Nanobody edits against an Actinomycetes ABM domain protein

How can one binder satisfy a hydrophobic recess and the acidic surface around it? This site on an ABM domain-containing protein from Actinomycetes poses that problem, with aromatic and aliphatic side chains lying between helices and strands, and carboxylates close by.

Target sequence: MHMIMNRIDVPAEDAKAFEATFMESMRATLDGVPGLRRSSLLRPTEEGQPYVSTMEFDSRAGFVAWLRSDSFKAAHSDREAPGMNTSSAIEQYEEIGTITG

Starting nanobody: EVQLLESGGGEVQPGGSLRLSCAASGFTFSNKAFSWYRQAPGKQREWVSHILSNGDTVYAESVKGRFTISRDNAKNTLYLQMSSLRAEDTAVYYCARFVSRFFIAYIVWGQGTLVTVKP

A model of the two together, with the target as the first chain:
């Protein structure tokens, strides 16, 4: 399993709009993505912690295929504009073990 | 080119009403989410309300029950109906296209329209 984590610093004044818009985008663009097992948005529980979004793929190849897909393009087709109040850090991981509860 | 243009600001008495409009162009409007923000003199810009592409709405507590956000996808226009206006509602109001995706988060701002609630 190939895990993508995106750590997103969101100013407090933008939190409600960020959560709603991010969840709408996930629902609109990630349904039926081949090899995508699960995607989540995690709200921080302590001040100063970032939001974390996750994507769990069957393999790295599934993630790379998604980056080239129409689903990815539809979600990322607009030009970025100056004045963003968010920053992010994207990390990739390979799962080496798991315990199911 | 992506453009957002607000209108409908002006002077109003306390308890009065105003409707702000935001004309959008240069992108597909119907599948985007939008916000209204405001900035009072000497204050930080604050979020007011949000509308999703499916029409679901969210409001800041300070305006809940007094302001209504809406959209007209046929006219590519976002609205803010303001009622029961108070002096603390005096601000420049901005419409904003809020983009939040897995790898990208940003806000596209309009030019702003001034609302003045006179005592």
């Amino acid at each position: 399993m190939h895990m993508i984590m995106n750590r997103i610093d969101v100013p407090a004044e933008d939190a409600k709009a960020f959560e709603a818009t991010f969840m709408e985008s996930m629902r609109a663009t990630l349904d039926g993505v081949p090899g995508l097992r699960r995607s989540s948005l995690l709200r921080p529980t302590e001040e100063g912690q970032p939001y974390v979004s996750t994507m769990e793929f069957d393999s790295r190849a599934g993630f790379v295929a998604w980056l080239r897909s129409d689903s990815f393009k539809a979600a990322h087709s607009d030009r970025e504009a100056p004045g963003m109040n968010t920053s992010s850090a994207i990390e990739q991981y390979e799962e080496i073990g798991t315990i199911t509860g | 080119e992506v453009q957002l243009l607000e209108s409908g600001g002006g002077e109003v008495q306390p308890g009065g009403s105003l409707r702000l409009s935001c004309a959008a162009s240069g992108f597909t409007f119907s599948n985007k989410a939008f916000s209204w923000y405001r900035q009072a003199p000497g204050k930080q810009r604050e979020w007011v309300s949000h509308i999703l592409s499916n029409g679901d709405t969210v409001y800041a507590e300070s305006v809940k029950g007094r302001f209504t956000i809406s959209r007209d996808n046929a006219k590519n226009t976002l609205y803010l109906q303001m009622s029961s206006l108070r002096a603390e509602d005096t601000a420049v109001y901005y419409c904003a296209r809020f983009v939040s995706r897995f790898f990208i988060a940003y806000i596209v701002w309009g030019q702003g329209t001034l609302v003045t609630v006179k005592p």

Every structure and change in binding described here comes from computation, and none has been measured. Residues are numbered sequentially along each chain, without an antibody numbering scheme. All edits are to the binder, and each step is built on and compared with the running best.

1. Problem: What does p.Arg97Lys/p.Phe103Val do to the starting design? Solution: It ranks lower and is set aside. In the binder's CDR3 loop, Arg97 forms a salt bridge with target Asp78, while Phe103 nestles among target Phe63, Trp66, Leu67, Phe72 and Ile90. The variant cannot be placed reliably. Valine may be too short for this recess, though either edit could be responsible.

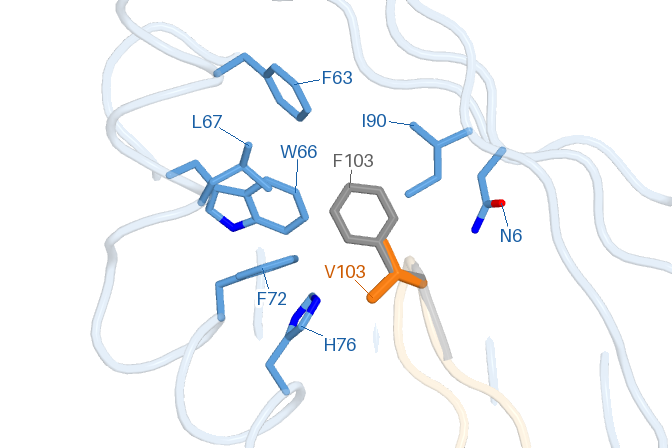
The p.Phe103Val edit near target Trp66, Leu67 and Phe72, with the old side chain gray, the new one orange and target residues blue. In every panel, a dashed line is a polar contact in that particular model; the description keeps to bonds found in a majority of the models.

2. Problem: How does p.Ser53Val/p.Ala105Asn fare? Solution: It is a better predicted binder and becomes the running best. In CDR2, Val53 keeps the backbone hydrogen bond to target Glu24 and replaces serine's side-chain bond with packing. In CDR3, Asn105 loses alanine's backbone bond to target Thr86 and only grazes its surroundings. The binder's Arg97 salt bridge also disappears, so the contacts do not readily explain the gain.

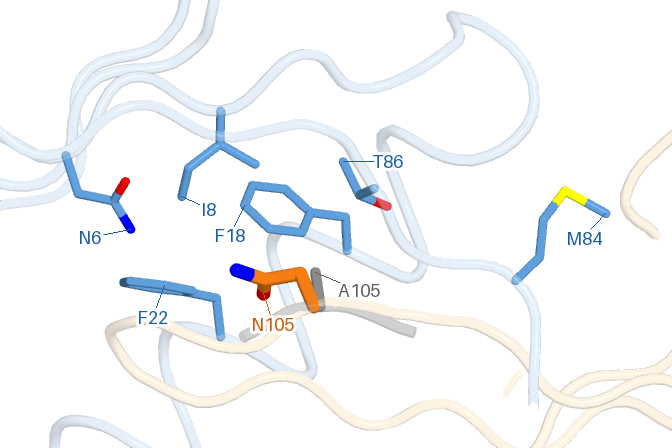
The p.Ala105Asn edit near target Phe18, Phe22 and Thr86.

3. Problem: What follows from p.Val58Leu? Solution: The edit is predicted to be beneficial and is carried forward. Val58 in CDR2 has no consistent contact, whereas leucine just reaches target Lys16 and Ala20. Its extra length may cover a little more of this helix.

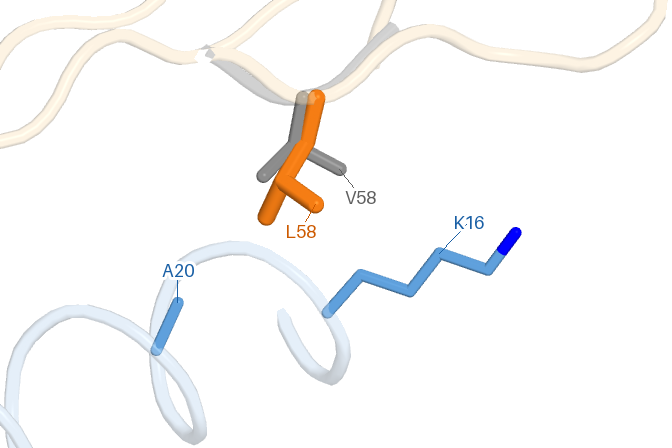
The p.Val58Leu edit beside target Lys16 and Ala20.

4. Problem: Where does p.Arg101Asn/p.Phe103Met rank? Solution: It is about level with the running best, which stays. Asn101 in CDR3 gives up arginine's salt bridge to target Asp78 but hydrogen-bonds to target His76. Met103 loses target Trp66 and Leu67, retains Phe72 and Ile90, and adds a backbone bond to His76. The new bonds may offset the losses.

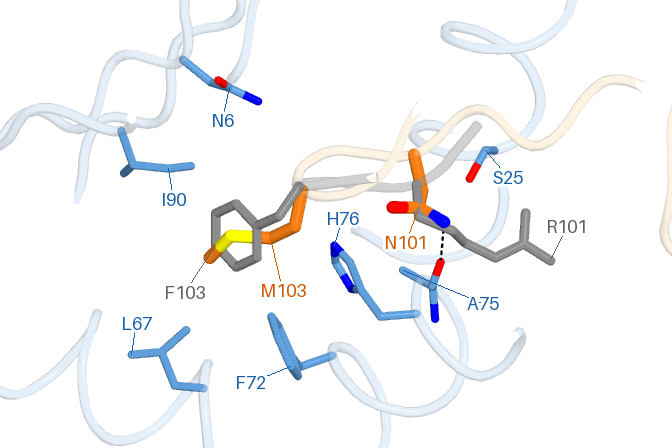
The p.Arg101Asn/p.Phe103Met edits near target Phe72, Ala75 and His76.

5. Problem: What is the effect of p.Phe98Tyr/p.Phe103Trp? Solution: The result is a poorer predicted binder and is dropped. Tyr98 in CDR3 stays against target Ala17 but exchanges Phe18 for Thr21, while Trp103 meets the same residues as phenylalanine. The added hydroxyl or the larger ring may fit less comfortably, but the contacts show no clear cause.

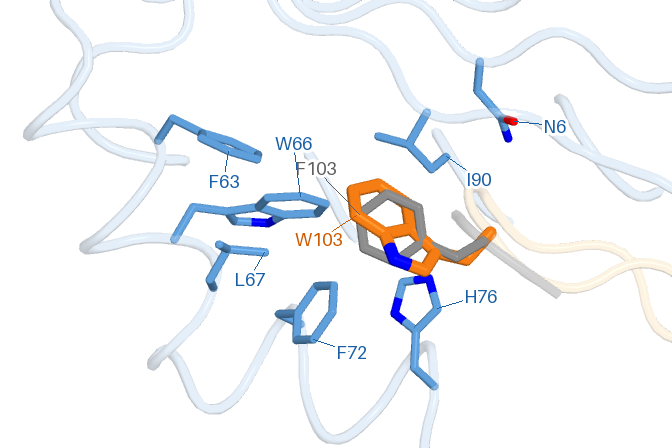
The p.Phe103Trp edit among target Trp66, Leu67, Phe72 and Ile90.

6. Problem: How does p.Phe98Ser/p.Arg101Ile compare? Solution: It ranks far lower and is discarded. In the running best, Phe98 rests against target Ala17 and Phe18, and Arg101 bonds to target Asp78 and the Ala75 backbone. No dependable arrangement emerges for the variant. Losing ring packing and a polar side chain together is a plausible cause.

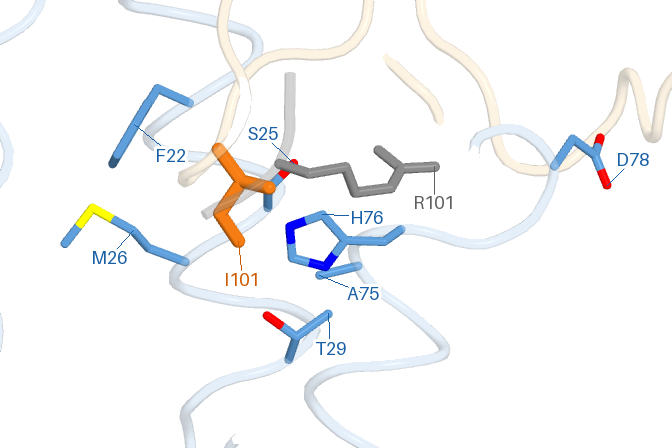
The p.Arg101Ile edit near target Ala75, His76 and Asp78.

7. Problem: What comes of p.Val53Ile/p.Tyr106Glu? Solution: The pair is predicted to be neutral and is not adopted. Ile53 reproduces valine's contacts with target Glu24. Glu106 in CDR3 keeps tyrosine's contact with target Met84 but loses Ala81, suggesting that this target loop does not require an aromatic partner.

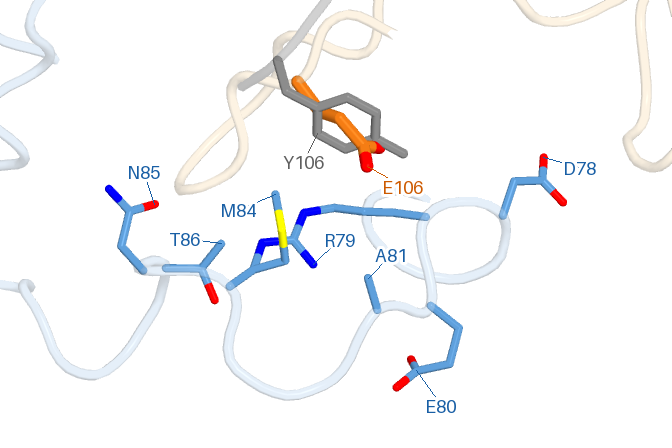
The p.Tyr106Glu edit beside target Glu80, Ala81 and Met84.

8. Problem: And p.Phe98His/p.Tyr106Glu? Solution: The rank is about the same, and the running best stands. His98 only brushes target Ala17 and Thr21, where phenylalanine lay against Ala17 and Phe18, and Glu106 has no lasting contact. New packing of binder Ser100 with target Phe18, and binder Ile107 with target Asp14, may compensate.

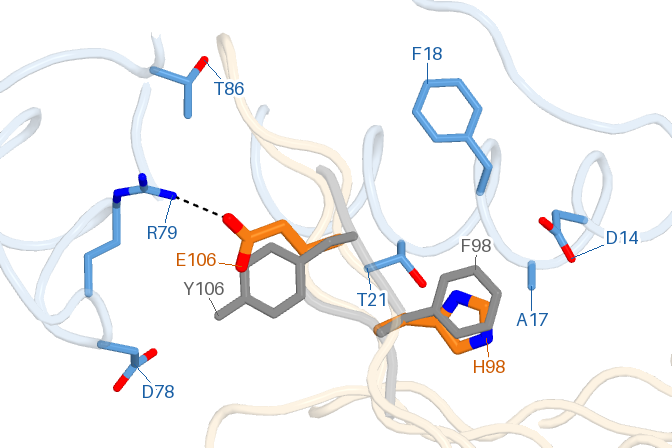
The p.Phe98His/p.Tyr106Glu edits with target Ala17, Phe18, Thr21 and Asp78.

9. Problem: What happens with p.Leu52Lys/p.Phe102Met? Solution: This is a much poorer predicted binder and is not kept. Leu52 in CDR2 covers target Ala20, Thr21 and Glu24, while Phe102 in CDR3 reaches target Met26, Leu30 and Trp66. The variant's placement is uncertain. A charge on the helix face, the loss of a ring from the recess, or both could be costly.

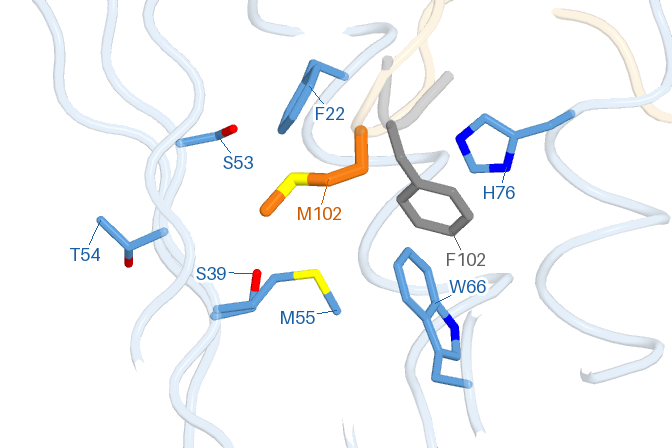
The p.Phe102Met edit near target Phe22, Met55 and Trp66.

10. Problem: How does p.Leu52Pro/p.Leu58Phe perform? Solution: It is predicted to be strongly deleterious, so both leucines stay. They face the target helix running through Lys16, Ala20 and Glu24, and the variant yields no trustworthy complex. Proline may distort CDR2, or phenylalanine may crowd the interface edge.

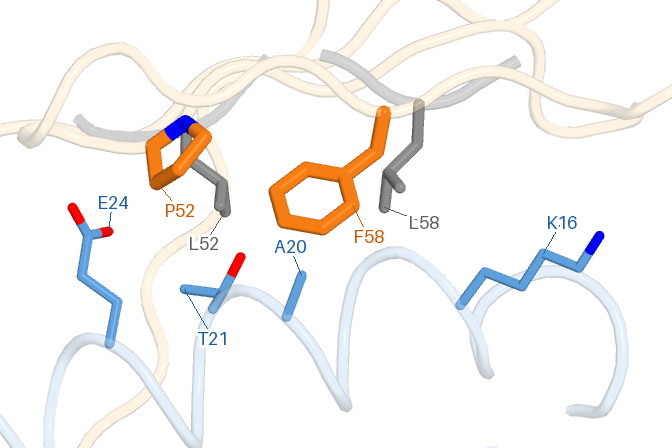
The p.Leu52Pro/p.Leu58Phe edits facing target Lys16, Ala20, Thr21 and Glu24.

11. Problem: Where does p.Phe27Asn/p.Asn54Ser place? Solution: It ranks higher and becomes the running best. Ser54 in CDR2 retains the backbone hydrogen bond to target Glu24 and adds one from its hydroxyl. Asn27 in CDR1 lightly contacts target Asp78 and Glu80, where phenylalanine skimmed only Glu80. Both polar groups plausibly suit these carboxylates, though their contributions cannot be separated. Binder Phe102 also gains target Ile4 and Asn6 as packing partners and loses Leu30.

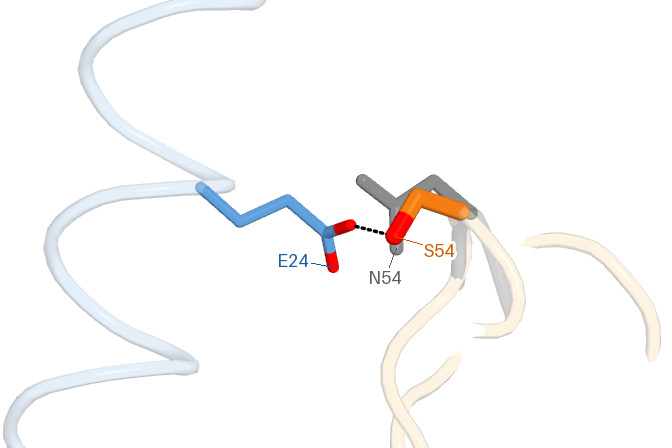
The p.Asn54Ser edit beside target Glu24.

12. Problem: What does p.Leu52Met/p.Ser100Thr bring? Solution: It gives a poorer predicted binder and is left behind. Met52 loses leucine's contact with target Thr21. Thr100 in CDR3 gains target Phe18 and Phe22 but lacks serine's backbone bond to target Ser25. Binder Phe102 also loses some strand contacts, hinting that the loop shifts.

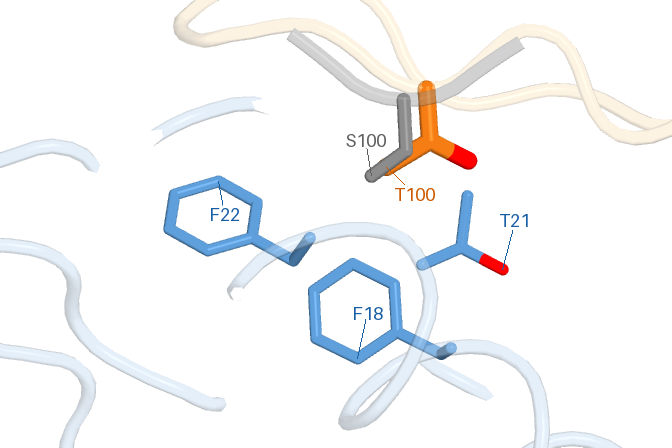
The p.Ser100Thr edit against target Phe18, Thr21 and Phe22.

13. Problem: How does the design respond to p.Leu52Tyr/p.Val53Arg? Solution: It ranks much lower, and neither edit is retained. Binder Leu52 and Val53 both lie against target Glu24. Arginine could in principle pair with that carboxylate, but no reliable binding geometry appears, perhaps because the replacements are too bulky.

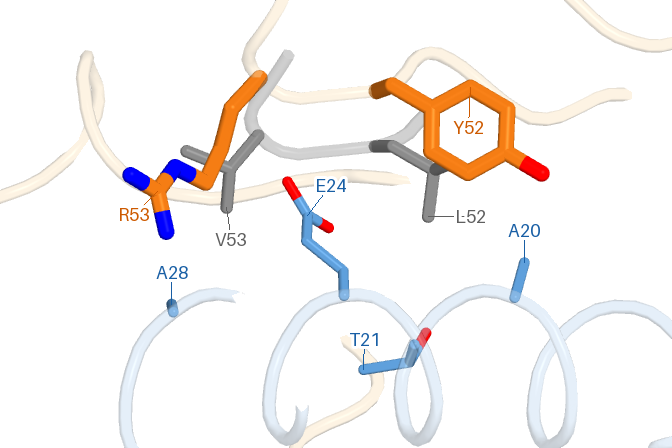
The p.Leu52Tyr/p.Val53Arg edits near target Ala20, Thr21, Glu24 and Ala28.

14. Problem: What about p.Ala33Leu/p.Ser100Glu? Solution: The pair is predicted to be highly deleterious and is dropped. Binder Ala33, in CDR1, and Ser100 both sit against target Thr21. The new contacts cannot be modelled with confidence, but leucine may crowd the helix, and glutamate would bring charge near the target's aromatic rings.

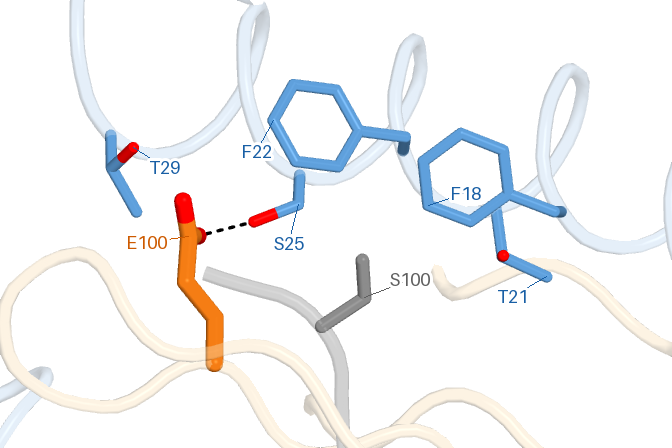
The p.Ser100Glu edit near target Phe18, Thr21, Phe22 and Ser25.

15. Problem: What results from p.Ser100Phe/p.Tyr106Glu? Solution: The variant ranks lower and is set aside. Phe100 keeps serine's contacts and adds target Phe18 and Phe22. Glu106 loses tyrosine's hydrogen bond to the target Asp78 backbone and its packing with Met84 and Asn85. Since p.Tyr106Glu appears in neutral pairs, suspicion leans toward Phe100, although the running best has since changed.

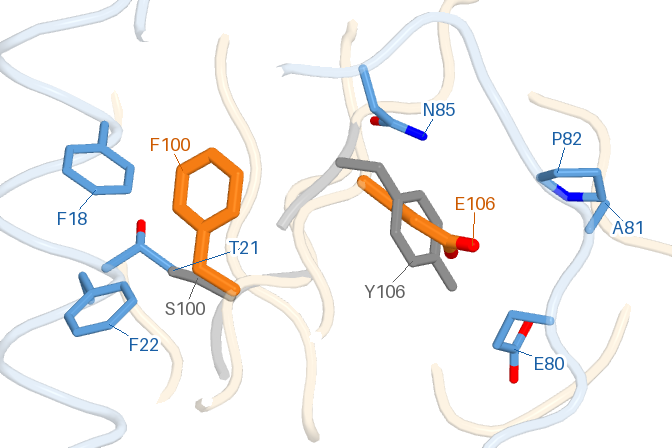
The p.Ser100Phe/p.Tyr106Glu edits with target Phe18, Phe22, Glu80 and Asn85.

16. Problem: How does p.Phe98Leu/p.Ile104Asn turn out? Solution: A far poorer predicted binder results, leaving the running best unchanged. Leu98 holds target Ala17 but loses Thr21. In CDR3, Ile104 leans on target His76 and Arg79, whereas asparagine scarcely reaches His76. Thinner packing at both places may explain the drop.

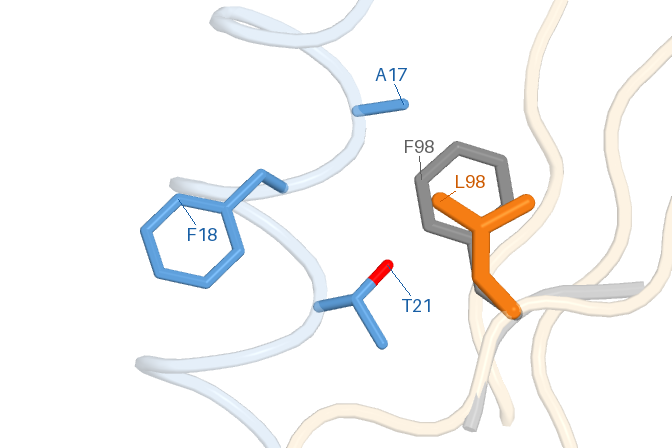
The p.Phe98Leu edit beside target Ala17, Phe18 and Thr21.

17. Problem: What is the outcome of p.Ser100Asn/p.Phe102Lys? Solution: It is predicted to be deleterious and is not kept. Asn100 adds contacts with target Phe18 and Phe22. Lys102 hydrogen-bonds to target Ser39, Ser53 and the Thr54 backbone, but loses the ring's packing against Ile4 and Asn6. Those bonds may not repay the cost of burying a charge.

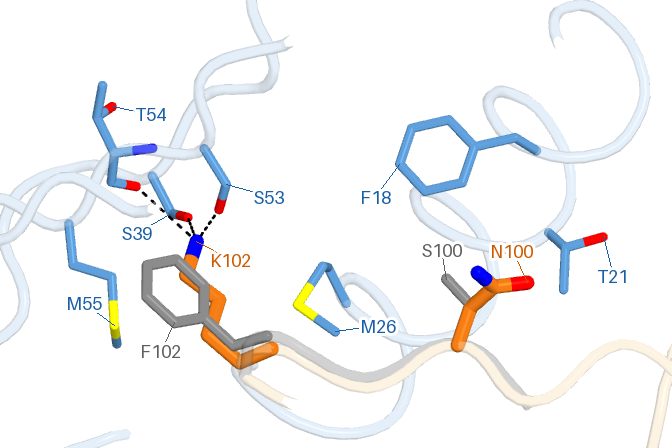
The p.Ser100Asn/p.Phe102Lys edits with target Phe18, Ser39, Ser53 and Met55.

The overall best design comes from step 11 and carries p.Phe27Asn/p.Ser53Val/p.Asn54Ser/p.Val58Leu/p.Ala105Asn. It ranks far higher than the start, and its interface is predicted with moderate confidence.

Final nanobody: EVQLLESGGGEVQPGGSLRLSCAASGNTFSNKAFSWYRQAPGKQREWVSHILVSGDTLYAESVKGRFTISRDNAKNTLYLQMSSLRAEDTAVYYCARFVSRFFINYIVWGQGTLVTVKP

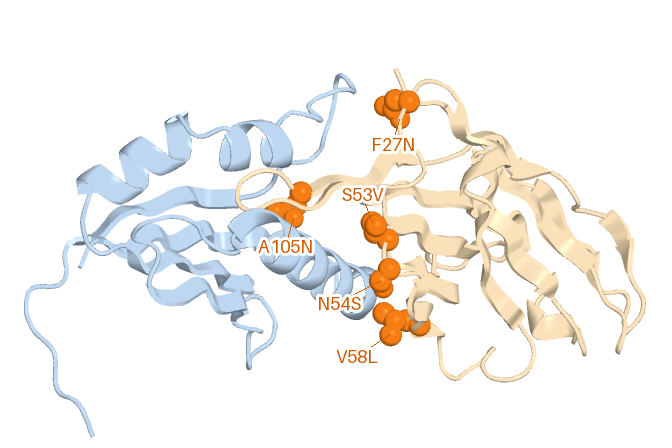
The whole final complex, with the target pale blue, the binder pale orange and side chains that differ from the start as orange spheres.

What does this target want from a binder? The predictions favor a hydrophobic CDR3 core, with Phe102 against the target's strands, Phe103 in the recess around target Trp66 and Phe72, and Ile104 beside target His76. Methionine at binder position 103 is tolerated alongside Asn101. Along the target helix bearing Thr21, the predictions favor binder Leu52, a compact ring at 98 (phenylalanine, with histidine tolerated), and small residues at 33 and 100.

Toward the edges, they favor binder Val53 and Ser54 around target Glu24, leucine at binder position 58, and asparagine at 27 and 105, while 106 appears more permissive. Only Leu58 is tested alone, so the other preferences are inferred from pairs. The predictions argue against replacing binder Leu52, enlarging Ser100, removing the ring at 98 or 102, or placing charge in the hydrophobic core.